The target was a zinc finger Ogr/Delta-type domain-containing protein from Sphingobacteriaceae.

Target sequence: MTYNIQPEFDCRACVKCGQRPVVEQVKKLYKIKCLNKDCNNAVGGTILNFLKWNELNKPRENTNRKEDNDAIKRTA

Starting nanobody, numbered sequentially along the chain: QVQLVESGGGLVQAGGSLTLSCVASGRTSGLVFVGWFRQAPGKEREFVAAIIIVINVINYADSVKGRFTISRDDAKNTVYLQMNSLKPEETAVYYCAAALALGSPDSEEYVDYWGQGTQVTVSS

Computed backbone of the complex, before any changes:
Amino acid sequence: MTYNIQPEFDCRACVKCGQRPVVEQVKKLYKIKCLNKDCNNAVGGTILNFLKWNELNKPRENTNRKEDNDAIKRTA
Amino acid sequence: QVQLVESGGGLVQAGGSLTLSCVASGRTSGLVFVGWFRQAPGKEREFVAAIIIVINVINYADSVKGRFTISRDDAKNTVYLQMNSLKPEETAVYYCAAALALGSPDSEEYVDYWGQGTQVTVSS
């Protein structure tokens, strides 16, 4: 099931297409995702984590993908 | 930083009702989850009810469905737990909990902030 994120909630748009993400639920699992399948941009599984989403969707002109992957960890 | 302050605990007869409040202050705009856990003497803390604020979805523990209602007042940054038809085994310290992320909806693993707790005592 897909949920719209409340308008007042501050989260970054998808870095690839600029659209606001949605939350998808499958059984008890939640993920944050871009609806544009060409972007293939999602964060989730066992954790609904907007900190990770925002880290992965920072505006960057010259992105190193290895460094972006390091920002996935939930632990503060 | 977020501070959570519970109120509304006390002594109530079995079958009675009680409303708990949790007032949140500080940087609350990033909270994904606000909810209630409880810990009875000699037991592990357990999930009661929560709101996934970011998508406005409510979850209850099976043991309280139909008797407890969680709600919120955004203008007051307050979450309420209305408890009806209370049972003696629901005697516990009730904790408000808040998180910036959510794992399993009934797990405290990713709770970032806890209140001090409020005692609820249900007498037979």

All structures were predicted, and every effect reported here reflects a computed interface score rather than a measurement.

## Mutant 1: V57I

V57I in CDR2 left predicted affinity essentially unchanged. Isoleucine lay against target Y3 just as valine had, so the extra carbon apparently added little. The starting design remained the running best.

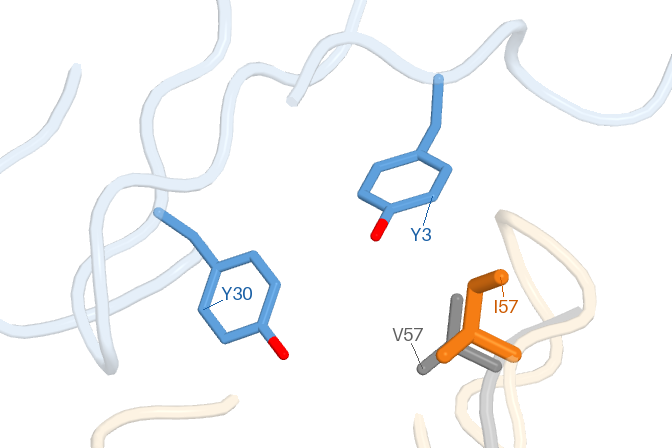
V57I near target Y3 and Y30, with the old side chain in gray, the new one in orange and target residues in blue. These views use one predicted model apiece and draw its polar contacts as dashes; the text follows the consensus of the predictions, so the two can differ.

## Mutant 2: I53L/L102Y

I53L/L102Y was predicted to stabilize the complex and became the running best. In CDR2, residue 53 only grazed target Q6, before and after. In CDR3, Y102 kept the backbone hydrogen bond to target L48 and reached target Y30, which binder I55 no longer touched. The aromatic pairing may have helped, but neither substitution was tested alone.

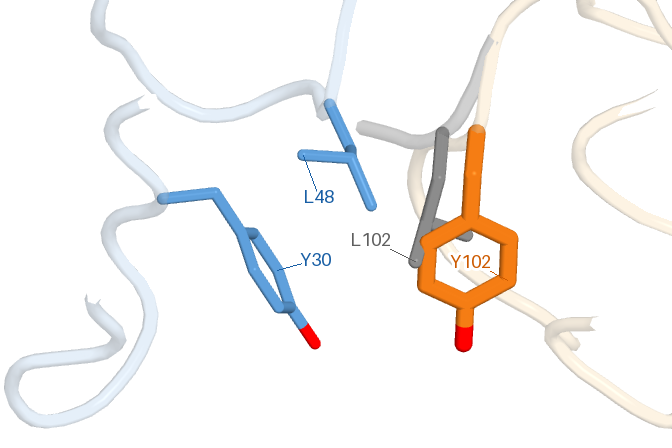
L102Y with target Y30 and L48.

## Mutant 3: S29D/Y102W

With S29D/Y102W, the modelled interaction stayed about as strong, and neither substitution was kept. Residue 29 in CDR1 remained marginal to the interface. W102 exchanged tyrosine's contacts with target Y30 and L48 for contacts with I47 and N49, while binder V32 lost target F9. Gains and losses may have cancelled.

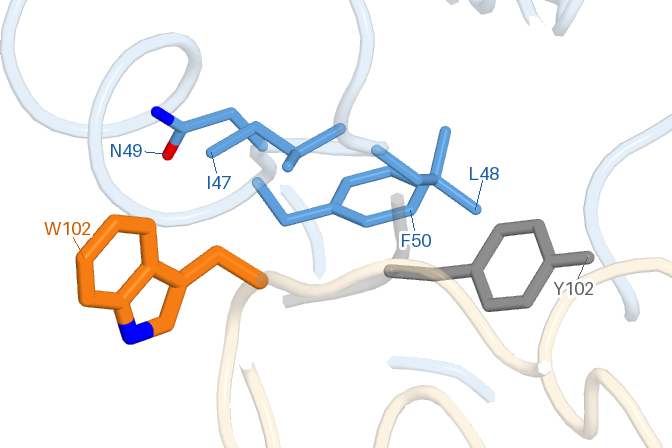
Y102W beside target I47, L48, N49 and F50, with the old binder superposed on the new pose.

## Mutant 4: A101L

Predicted affinity increased with A101L, which joined the running best. Alanine had scarcely reached target L48 and N49, whereas leucine nestled against I47, N49 and L51. The longer side chain probably buried nonpolar surface that a methyl group left uncovered. Binder N56 also gained contact with target Q6.

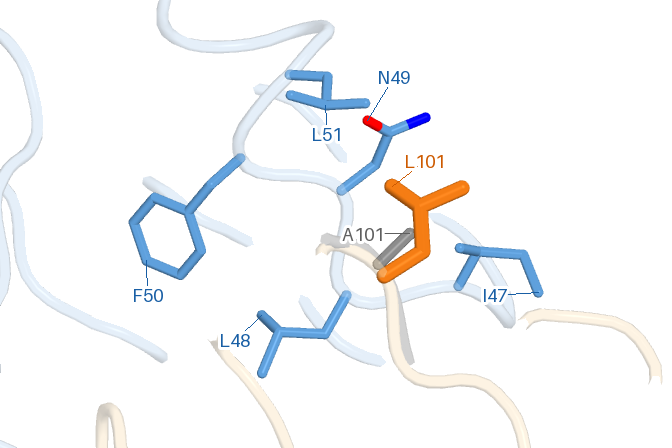
A101L beside target I47, L48, N49, F50 and L51.

## Mutant 5: V54F

V54F was predicted to destabilize the complex severely and was discarded. Valine had sat among target I5, F9 and F50, its backbone hydrogen-bonded to Q6. The mutant could not be placed reliably on the target, so its contacts were unknown, but the ring may have been too large for this hydrophobic site.

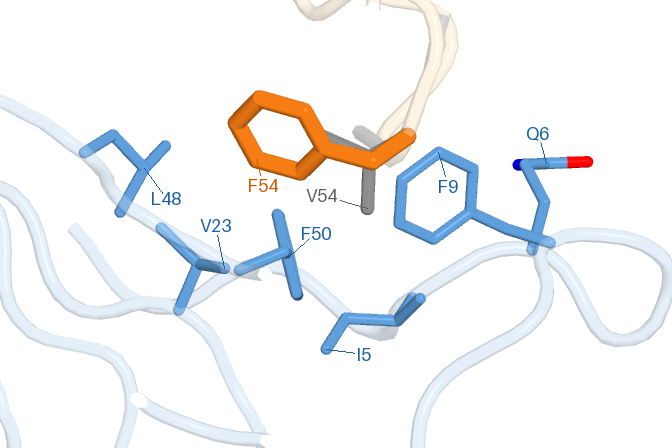
V54F among target I5, Q6, F9, V23, L48 and F50.

## Mutant 6: V32D

The modelled interaction became much weaker with V32D, which was not retained. Valine had rested on target F9 and L48, but aspartate found no stable partner, probably because a carboxylate is costly to bury against nonpolar groups. The binder shifted, losing its S29 backbone hydrogen bond to target D10 and its V54 contact with target I5. A new salt bridge from binder D106 to target K28 did not compensate.

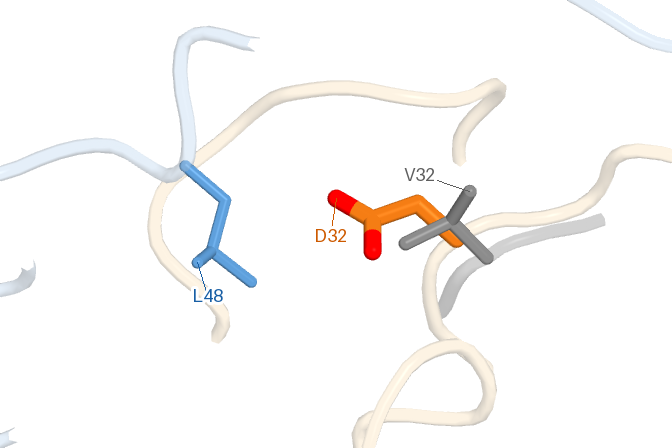
V32D near target L48, with the old binder superposed on the new pose.

## Mutant 7: I55Y

I55Y was inferior by the score and was set aside. Tyrosine preserved isoleucine's contacts with target Y3 and V23 and added L48, while binder S29 settled against target D10. These gains did not explain the decline, although a compact aliphatic group may fit here better than a ring bearing a hydroxyl.

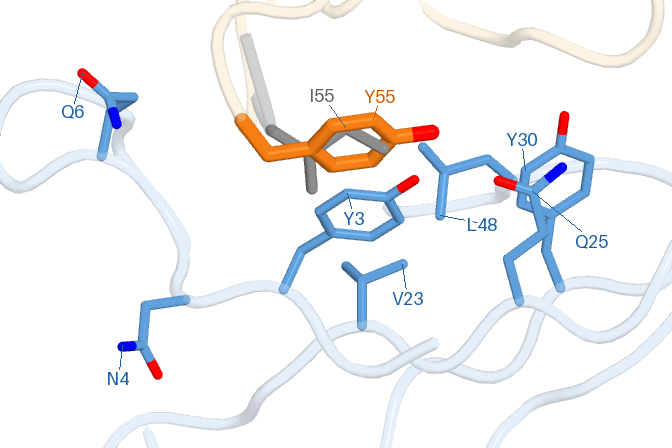
I55Y among target Y3, N4, Q6, V23, Q25, Y30 and L48.

## Mutant 8: Y102P

Y102P had no clear effect on predicted affinity, so tyrosine stayed. In a shifted pose, proline met target N49 and L51 instead of Y30 and L48. Binder G103 took over the backbone hydrogen bond to L48, binder I52 covered Y30, and several other contacts changed. Neighbouring residues thus seemed able to stand in for the tyrosine.

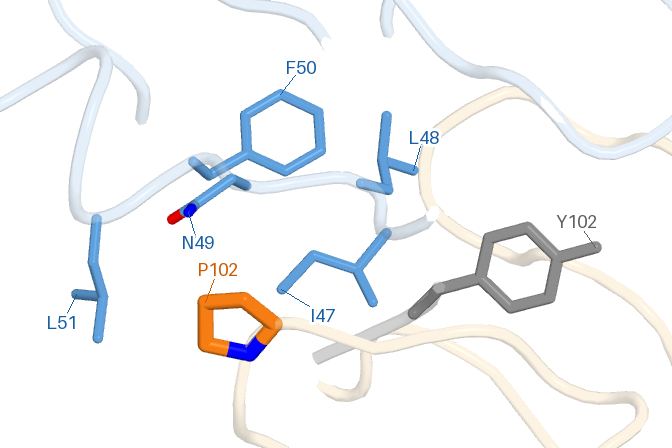
Y102P beside target I47, L48, N49, F50 and L51, with the old binder superposed on the new pose.

## Mutant 9: L53W

L53W was expected to reduce affinity and was dropped. Like leucine, tryptophan merely brushed target Q6. Binder I52 gained target Y30, but the S29 bond to target D10 and the N56 contact with target Q6 disappeared. The bulky ring may therefore have acted indirectly, by disturbing the binder's loops.

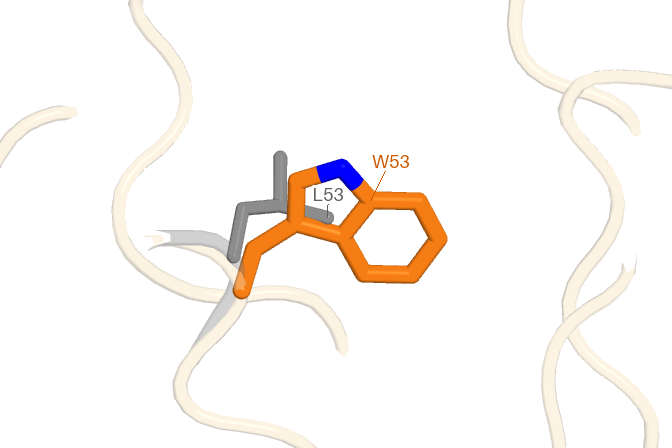
L53W, with no target residue near enough to be drawn.

## Mutant 10: L100A/G103V

Predicted affinity decreased with L100A/G103V, leaving the running best unchanged. Shortening L100 removed its contact with target L51. Glycine 103 had lain at the fringe of target T46 and I47, whereas valine leaned on L48 and bonded to its backbone. The pose moved, bringing binder Y102 onto target I47, N49 and L51 but separating S29 from target D10 and V54 from target I5. The effects of the two substitutions could not be disentangled.

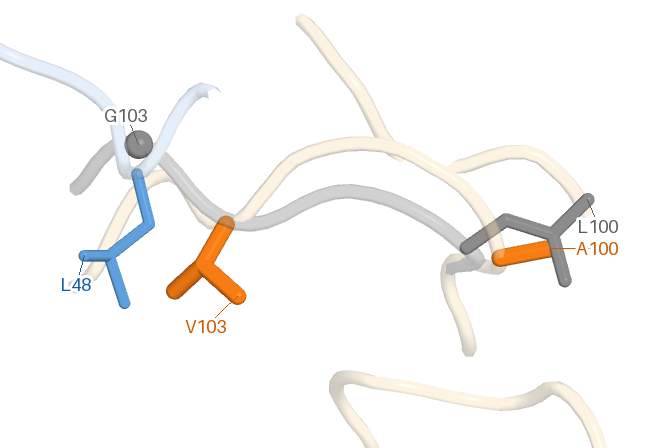
L100A/G103V with target L48, the old binder superposed on the new pose.

## Mutant 11: L101P

L101P was far inferior by the score, and leucine was retained. Proline gave up target I47, N49 and L51 for a contact and backbone hydrogen bond with F50. The binder repositioned, with Y102 moving from target Y30 to L51. Like alanine, proline probably lacked leucine's reach, and its ring may also have constrained the loop.

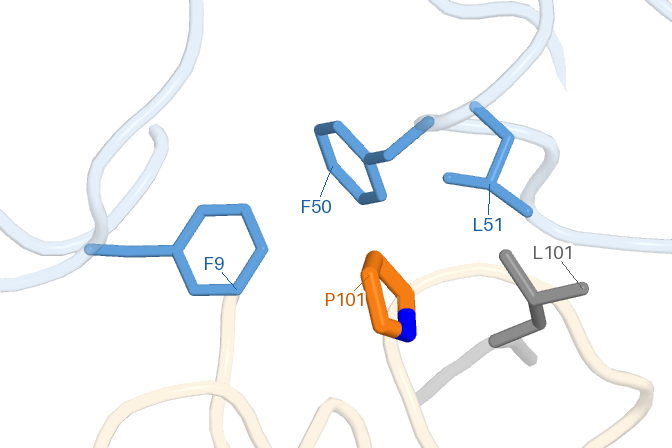
L101P near target F9, F50 and L51, with the old binder superposed on the new pose.

## Mutant 12: V54W

V54W was expected to reduce affinity sharply and was rejected. Tryptophan kept target F9, F50 and the backbone bond to Q6, lost I5, and spread onto Y3, V23 and L48. Meanwhile binder I55 lost target V23 and binder V57 lost target Y3. The ring appeared to displace its own neighbours, consistent with the size limit suggested by V54F.

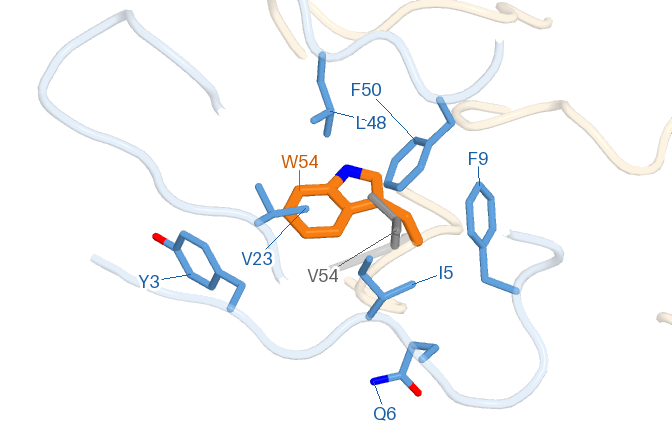
V54W among target Y3, I5, Q6, F9, V23, L48 and F50.

## Mutant 13: V57I

Revisited on the current running best, V57I again made no appreciable difference to predicted affinity and was not adopted. Both residues touched target Y3, suggesting that either branched hydrophobic side chain sufficed.

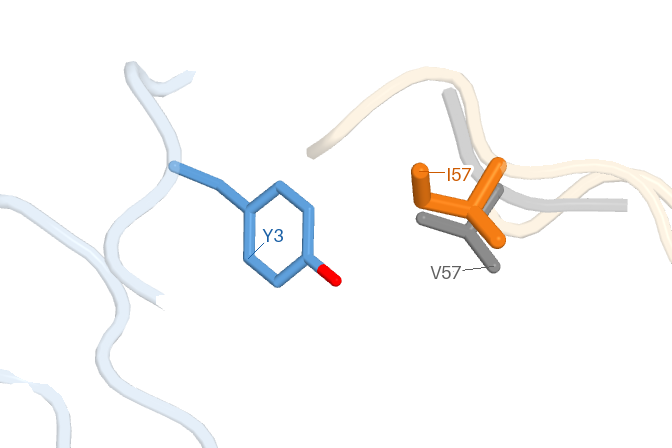
V57I beside target Y3.

## Mutant 14: N56D

N56D weakened the modelled interaction, so asparagine stayed. Aspartate still contacted target Q6, but the backbone bond between binder S29 and target D10 was lost. A negative charge may be unwelcome near a target segment carrying E8 and D10, although no direct repulsion was seen.

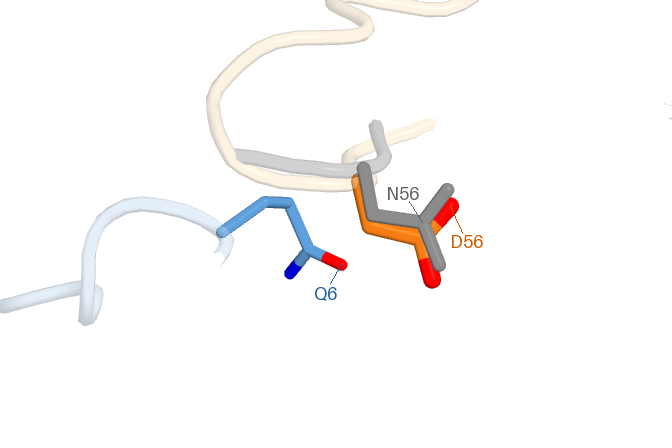
N56D beside target Q6.

## Mutant 15: G103R

G103R was predicted to stabilize the complex greatly and became the running best. Where glycine had hardly touched target T46 and I47, arginine lay along T46 and hydrogen-bonded to it. Its length and polar tip probably let it engage this threonine, which the shorter, nonpolar V103 had not done.

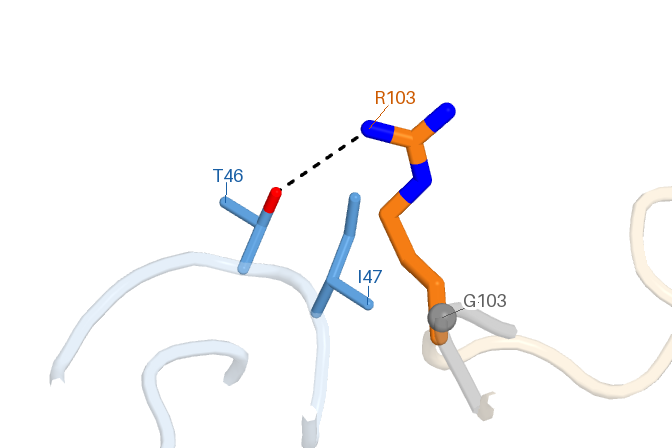
G103R with target T46 and I47.

## Mutant 16: V57K

Predicted affinity fell steeply with V57K, which was not carried forward. Lysine still touched target Y3 and binder Y102 gained target L48, but binder S29, V32 and V54 lost contacts with target D10, L48 and I5, respectively. A flexible, charged chain seemed to support the wider interface less well than valine or isoleucine.

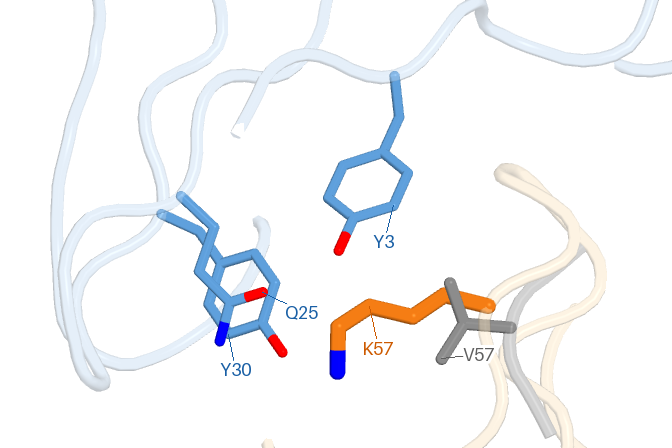
V57K near target Y3, Q25 and Y30.

## What the predictions favored

The best design overall carried I53L/A101L/L102Y/G103R. It was far superior to the start by the score, and its interface was predicted with confidence.

Final sequence: QVQLVESGGGLVQAGGSLTLSCVASGRTSGLVFVGWFRQAPGKEREFVAAIILVINVINYADSVKGRFTISRDDAKNTVYLQMNSLKPEETAVYYCAAALLYRSPDSEEYVDYWGQGTQVTVSS

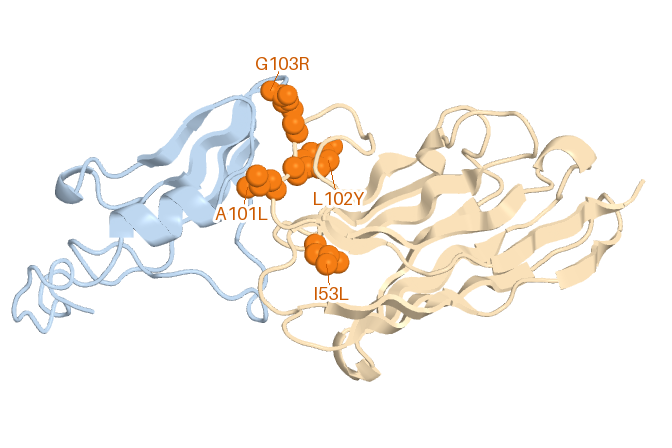
The final complex, with the target in pale blue, the binder in pale orange and side chains differing from the start as orange spheres.

The predictions favored compact aliphatic side chains against the target's hydrophobic surface: binder V32 on F9 and L48, V54 among I5, F9 and F50, I55 on Y3 and V23, and valine or isoleucine at 57 on Y3. Backbone hydrogen bonds from binder S29, V54 and Y102 to target D10, Q6 and L48 accompanied this packing. Binder R72 formed a salt bridge with target E8, though it was never varied.

In CDR3, the models rewarded longer reach, with leucine at 101 covering target I47, N49 and L51, and arginine at 103 hydrogen-bonding to T46. Position 102 was comparatively tolerant. The predictions argued against aromatic bulk at binder positions 53 to 55, aspartate at 32 or 56, lysine at 57 and proline at 101.